Designing a minibinder for a site that mixes grease and charge

A binder for this site has to cover oily side chains while finding partners for the polar ones beside them. The target is the anaerobic ribonucleoside-triphosphate reductase-activating protein from Straboviridae. Its site combines strands bearing charged and aromatic residues with loops in which methionine and valines sit among asparagines and an aspartate.

Target sequence: MNFDRIYNMDVVNGKGIRVVLFVTGCNHKCDGCYNKSTWNPRNGKPYTEETENELIRLLSNPHVDGLTLTGGDPFYRTNHPVLLKLLQRVRNELPGKNVWVWTGYTLEALQSDTERCKLLPFIDVLIDGKYEKIYRLRNRFAVRTISD

Starting binder, a helical protein of 94 residues: SLEAELAGRYGGLTSPRELARAVVRDLEEGRRPALLYFLFQIRKAPPGLSLEELHDAAANSVDSMARERGKSEEERARIQALFDDVFAEFARNQ

Backbone model:
Amino acid sequence: MNFDRIYNMDVVNGKGIRVVLFVTGCNHKCDGCYNKSTWNPRNGKPYTEETENELIRLLSNPHVDGLTLTGGDPFYRTNHPVLLKLLQRVRNELPGKNVWVWTGYTLEALQSDTERCKLLPFIDVLIDGKYEKIYRLRNRFAVRTISD
Amino acid sequence: SLEAELAGRYGGLTSPRELARAVVRDLEEGRRPALLYFLFQIRKAPPGLSLEELHDAAANSVDSMARERGKSEEERARIQALFDDVFAEFARNQ
């Protein structure tokens, strides 16, 4: 798996303060996608054990509410097996941290997929292909302002 | 106060995403007020952020939003340069 960037302390990609992992690799090729540079799974940097240790360290900050997975698609074929390991580790080591995921797949397609469905128990909020455009335009899952 | 004046202008933006979008537009045009308001809002919630944590929260959120709005690496670098100038001034006044 490769990734484009980690944003520590991000407030625009989910509720509260996030550690955001922008993965690369996507099959959806959607028009108007702002992350076109993340479609090629070979773009970005290699995700290693050191990368995962850094994510766990950043997530350990008591001000951070959780992890956000976005970029290309977390459910892309080279991504979801690696991300399953990450999510299991987050659940085991940091059980108070929530998980938000953006994907081009629909929830129904993920539920029917024998491998990708394995990630769903570890995800608190899924913005799927049915709702992703609505969220970006209407902030449908951004339930609180920073001033709260 | 400056914060109260900015709340009158930007207080209608009820989500972090809407406010960050306004910040990116301001910074693209060399303007500061939305970013100053954004910094005030992040500092209040959660209380107890260090200046370094506040910097990272604001800077990373601005870059993330600029990316969502289709800005190139070069455009985002220019946005971050103005962000750094504004943040340095904000930090001196804390």

Every structure and outcome here is computed, and none is a laboratory measurement. Each step makes one mutation in the binder and compares it with the baseline, the best design so far.

Only variants with better predicted binding are kept. Does Arg25→Glu qualify?

Result: It doesn't; predicted binding is flat. This helix 2 position makes no lasting contact with the target as either residue, which probably explains why reversing its charge matters so little.

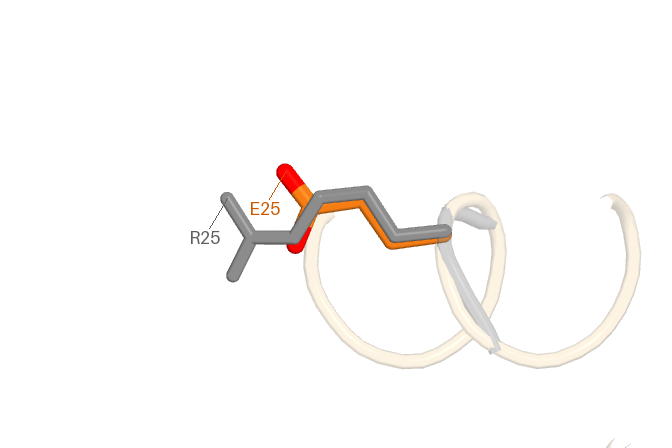
Arg25→Glu, with the old side chain in gray and the new in orange; target residues, blue in these close-ups, are too distant to appear. The close-ups each come from a single predicted structure, whose polar contacts are dashed; the text goes by what most predictions agree on, which may be fewer bonds.

Does Arg67→His improve the fit with the target?

Result: No, predicted binding worsens. On helix 4, the arginine forms a salt bridge with the target's Asp4, hydrogen-bonds to Tyr7 and leans on Phe22, though it lies near the like-charged Arg5. Histidine keeps Phe22 and hydrogen-bonds to Asp4 and Asn35, but the salt bridge and Tyr7 bond go, and the binder shifts. A shorter, mostly neutral side chain seems a poor substitute.

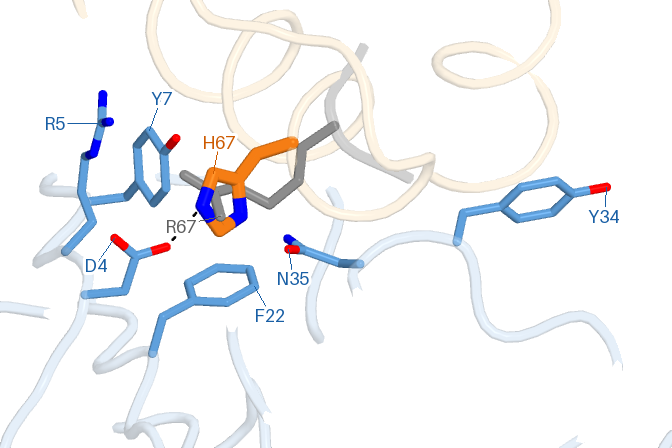
Arg67→His with the target's Asp4, Arg5, Tyr7, Phe22 and Asn35.

Is Leu49→Asn a help, a hindrance, or neither?

Result: A large hindrance, in the prediction. The leucine sits in a binder loop against the target's His63. With asparagine, no reliable bound arrangement emerges, suggesting that this loop needs the nonpolar side chain for contact or for its own shape.

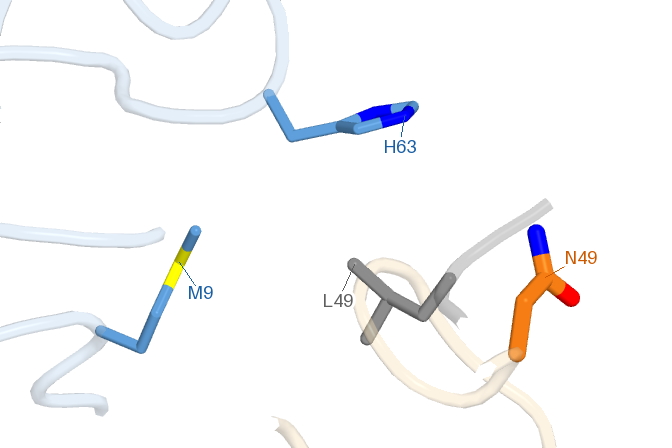
Leu49→Asn with the target's Met9 and His63.

Does Glu73→Leu make the cut?

Result: It does; predicted binding goes up. The glutamate on helix 5 only grazes the target's Arg5, and leucine has no regular partner. Elsewhere, the binder's Asp56 gains a hydrogen bond and close contact with the target's Asn8, and Asn60 switches its bond from the backbone of Asn8 to the side chain. The binder's Ala57 eases away from Met9. The benefit looks indirect, perhaps a resettling of helix 4. Leu73 joins the baseline.

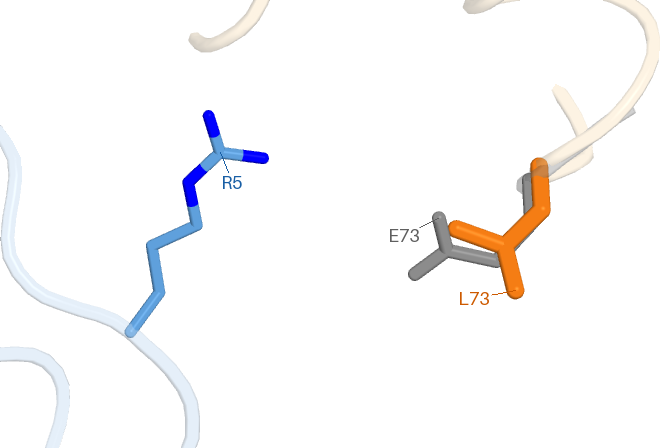
Glu73→Leu with the target's Arg5.

Does Ile42→Phe improve complementarity?

Result: No, modelled binding worsens. Either side chain reaches from helix 3 to the target's Val11. With the larger ring, however, the binder's Arg17 stops resting on Val12, Leu49 trades Ile17 for Met9, and Asp56 sits less snugly at Asn8. The added bulk may unsettle its neighbors.

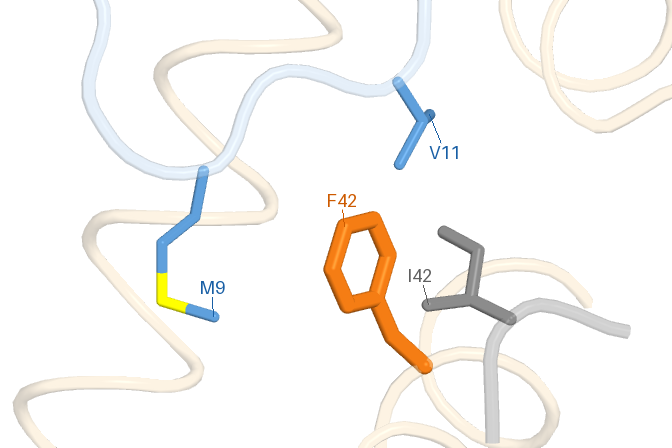
Ile42→Phe with the target's Met9 and Val11.

What is the verdict on Asp56→Glu?

Result: A major hindrance to predicted binding. Both acids on helix 4 touch and hydrogen-bond to the target's Asn8, but with glutamate the binder's Asn60 loses its own bond to Asn8. One extra carbon may upset this shared arrangement, though the visible change is small for so large a drop.

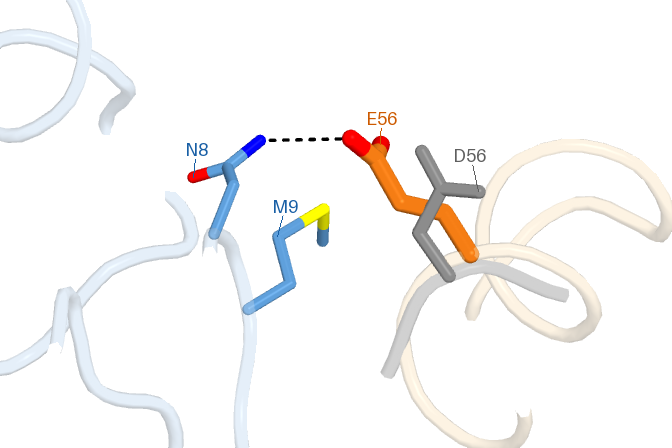
Asp56→Glu with the target's Asn8 and Met9.

Does Ala57→Asn qualify as an improvement?

Result: It doesn't; predicted binding falls sharply. This helix 4 alanine lightly brushes the target's Met9, Asp10 and Val11. The asparagine variant cannot be placed with confidence, plausibly because there is little room here for anything larger.

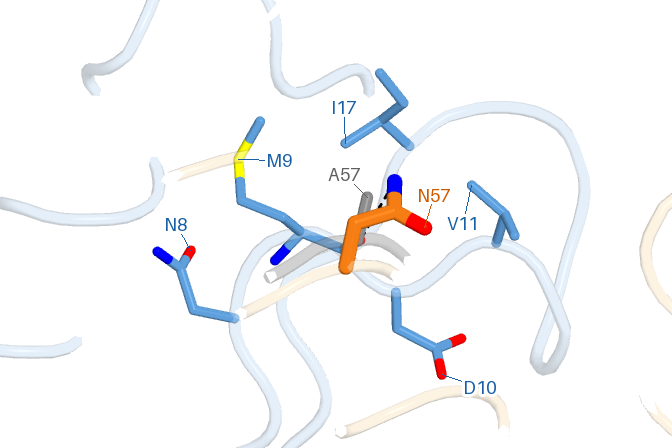
Ala57→Asn with the target's Asn8, Met9, Asp10, Val11 and Ile17.

Does Ser61→Lys make the surfaces a better match?

Result: No, predicted binding is far worse. From helix 4, the serine hydrogen-bonds to the backbone of the target's Val11 and nestles against Val12. Lysine leaves no trustworthy model of the complex. A long, charged chain probably cannot fit where a small hydroxyl meets the backbone.

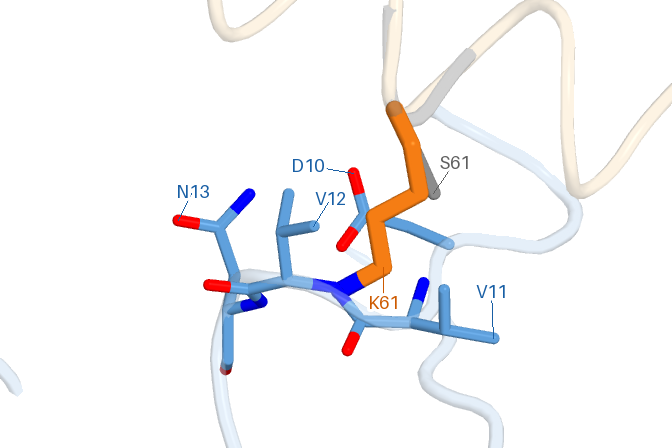
Ser61→Lys, laid onto the earlier design's pose, with the target's Asp10, Val11, Val12 and Asn13.

Does Ser64→Gln help, hinder, or do neither?

Result: It hinders predicted binding. The serine, another turn along helix 4, touches the target's Tyr7 and hydrogen-bonds to Asn13. Glutamine instead bonds to Arg5 and Tyr34 and meets Val12 and Phe22, while the binder's Asp56 and Asn60 lose their bonds to Asn8. The new contacts apparently do not repay the loss of the old.

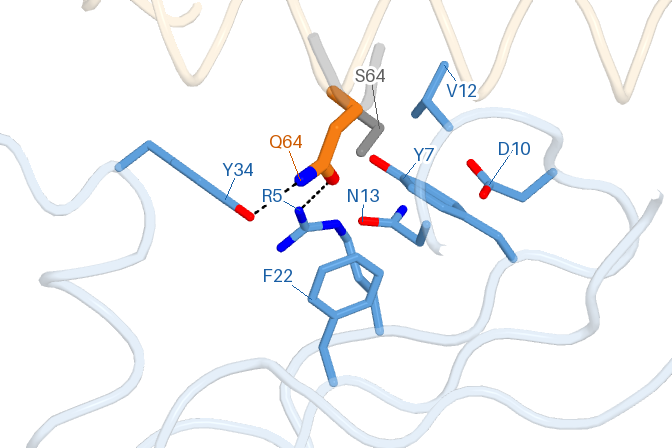
Ser64→Gln with the target's Arg5, Tyr7, Val12, Asn13, Phe22 and Tyr34.

Does Glu74→Ala earn a place?

Result: It doesn't; computed binding drops steeply. Neither residue at this helix 5 position has a steady partner on the target, yet the binder's Ile42 leaves Val11 and Asp56 leaves Asn8. Direct contacts do not explain this; the glutamate may support the binder's own structure.

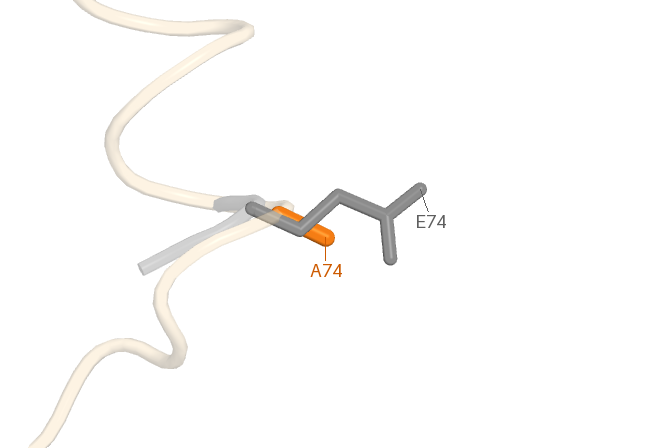
Glu74→Ala, with no target residue near enough to draw.

Does Asp63→Tyr improve the interface?

Result: No, predicted binding worsens greatly. The helix 4 aspartate forms a salt bridge with the target's Arg5, and both touches and hydrogen-bonds to Tyr7. Tyrosine merely skims Tyr7, and the binder's bonds to Asn8 from Asp56 and Asn60 also disappear. A compact negative charge seems to suit this spot much better than an aromatic ring.

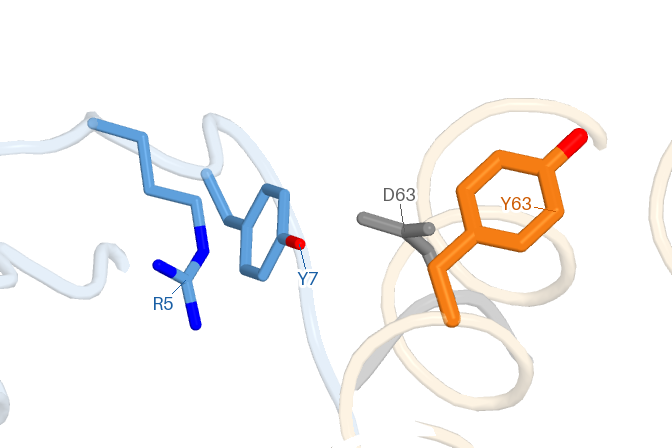
Asp63→Tyr with the target's Arg5 and Tyr7.

How should we judge Asn60→Ser?

Result: A hindrance, by prediction. In the middle of helix 4, asparagine lies against the target's Tyr7 and hydrogen-bonds to Asn8 and the backbone of Met9. Serine keeps Tyr7, touches Asp10 and bonds to the backbone of Asn8, but gives up the original bonds. It likely lacks the reach of the amide, which can both donate and accept hydrogen bonds.

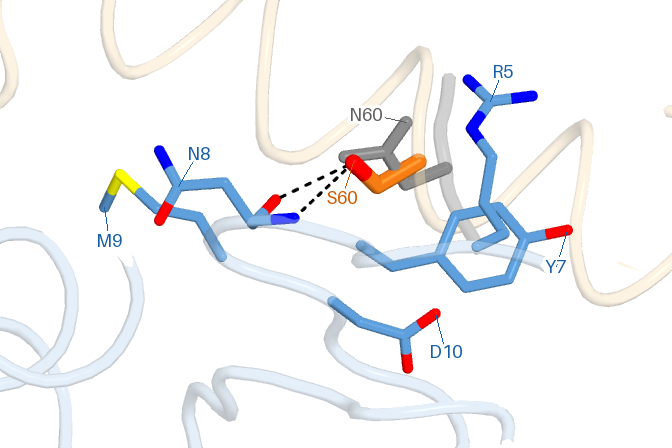
Asn60→Ser with the target's Tyr7, Asn8, Met9 and Asp10.

Does Ala20→Val clear the bar?

Result: It doesn't; predicted binding goes down a long way. Alanine on helix 2 is only just in reach of the target's Val12, and valine makes fuller contact. Meanwhile the binder's Ile42 loses Val11, Leu49 swaps Ile17 for Met9, and Glu53 loses Met9. Filling this small gap may push the surrounding surfaces out of alignment.

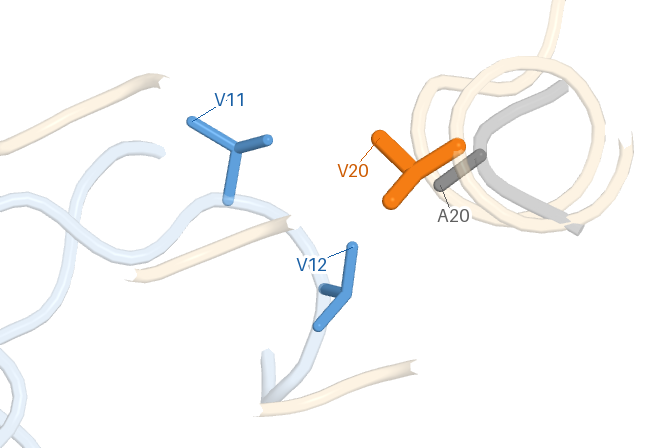
Ala20→Val with the target's Val11 and Val12.

Does Phe38→Trp give a better fit?

Result: No, modelled binding is much worse. The phenylalanine on helix 3 rests against the target's Val11. With tryptophan, the prediction finds no convincing placement for the binder. The larger ring system may overfill the space around the valine.

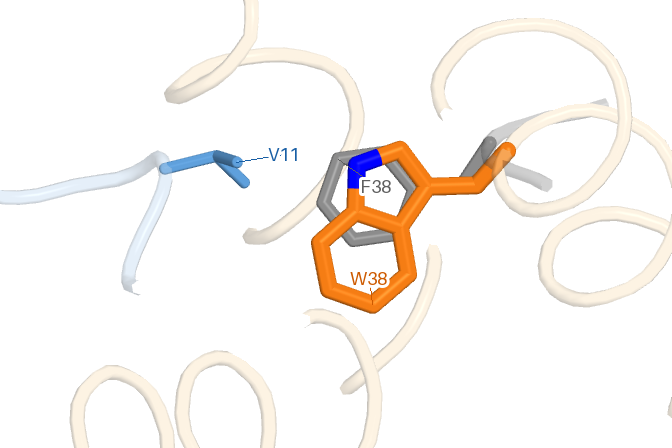
Phe38→Trp with the target's Val11.

Is Pro46→Asn a help, a hindrance, or neither?

Result: A help to predicted binding. Both residues touch the target's Ile17 from a binder loop, and no other contact changes, so the contacts do not explain the gain. Removing proline's rigid ring might let the loop relax. Asn46 joins Leu73 in the baseline.

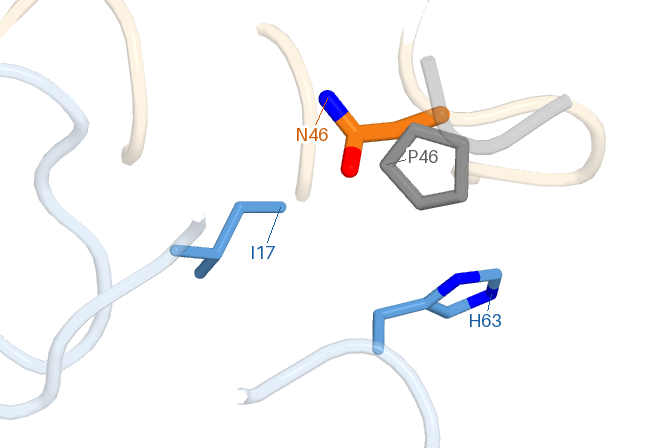
Pro46→Asn with the target's Ile17 and His63.

Does Pro16→Phe qualify for keeping?

Result: It doesn't; predicted binding is about level. Both residues on helix 2 contact the target's Val11. The binder's Asp63 and Arg67 lose their salt bridges to Arg5 and Asp4, and Met65 leaves Val12, while Arg67 comes to rest against Arg5. The contacts do not show why these losses cost so little.

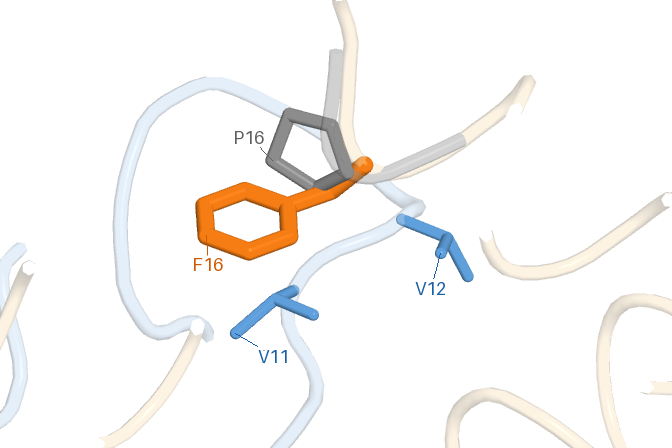
Pro16→Phe with the target's Val11 and Val12.

Does Ala57→Leu improve complementarity with the target?

Result: No, predicted binding worsens severely. Where alanine makes glancing contact, leucine presses on the target's Met9, Asp10 and Val11 and reaches Ile17. The binder's Ile42 loses Val11, and Asn46 and Leu49 both lose Ile17. Since polar asparagine also fares badly here, size is the likely problem.

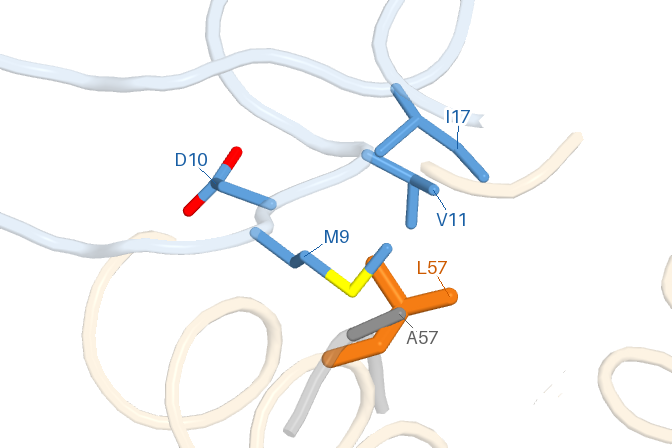
Ala57→Leu with the target's Met9, Asp10, Val11 and Ile17.

What is the verdict on Asn60→Gly?

Result: A hindrance to expected binding. Glycine gives up the hydrogen bonds to the target's Asn8 and Met9 backbone, leaving only faint contact with Tyr7, Met9 and Asp10. The binder's Ser64 gains a bond to Asp10 but slips off Tyr7. As with serine, losing the amide's bonds seems to be the cost.

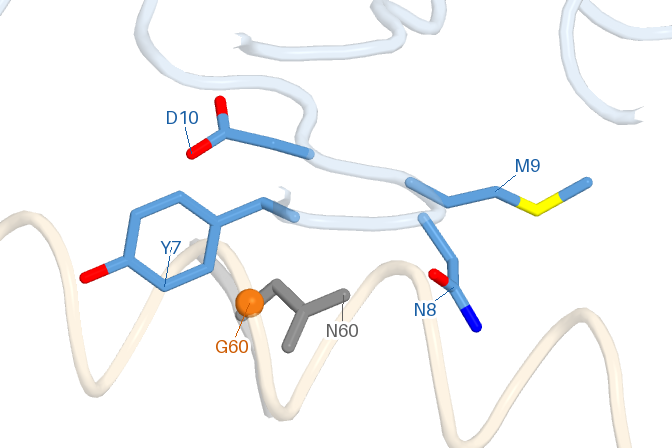
Asn60→Gly with the target's Tyr7, Asn8, Met9 and Asp10.

The best design overall carries Pro46→Asn/Glu73→Leu. It is predicted to bind far better than the starting binder, with a confidently modelled interface.

Final sequence: SLEAELAGRYGGLTSPRELARAVVRDLEEGRRPALLYFLFQIRKANPGLSLEELHDAAANSVDSMARERGKSLEERARIQALFDDVFAEFARNQ

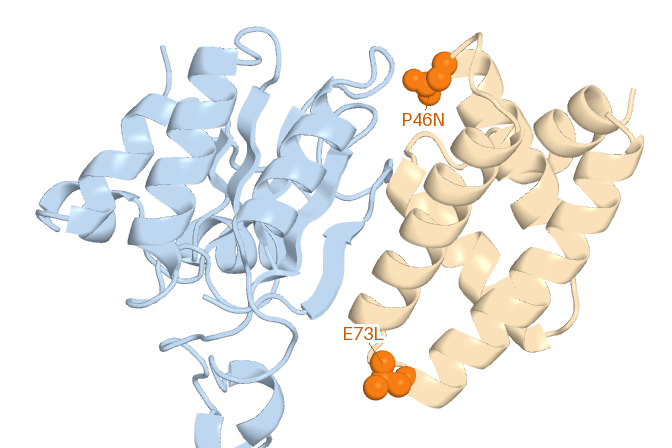
The final complex, with the target in pale blue, the binder in pale orange and the side chains changed from the start as orange spheres.

The predictions favor a binder whose helix 4 carries well-sized polar groups. Asp56 and Asn60 share the target's Asn8, Asp63 pairs with Arg5 and Tyr7, and Arg67 reaches Asp4 and Phe22. Between them, small residues suit the close approach: Ala57 beside the target's loop, Ser61 at the backbone of Val11, and Ser64 at Tyr7 and Asn13.

For the oily part of the site, they favor the binder's Phe38 and Ile42 at the target's Val11, a small Ala20 near Val12, and Leu49 against Ile17 and His63. Asparagine is preferred to proline at binder position 46. On helix 5, Leu73 and Glu74 are both favored without steadily touching the target, so residues outside the contact surface deserve attention too.

The predictions argue against adding bulk at binder positions 20, 38, 42, 57, 61 and 64, lengthening Asp56, trimming Asn60, making Leu49 polar, or giving up the charges at 63 and 67. On this target, a new contact is often modelled to come at the expense of those already in place.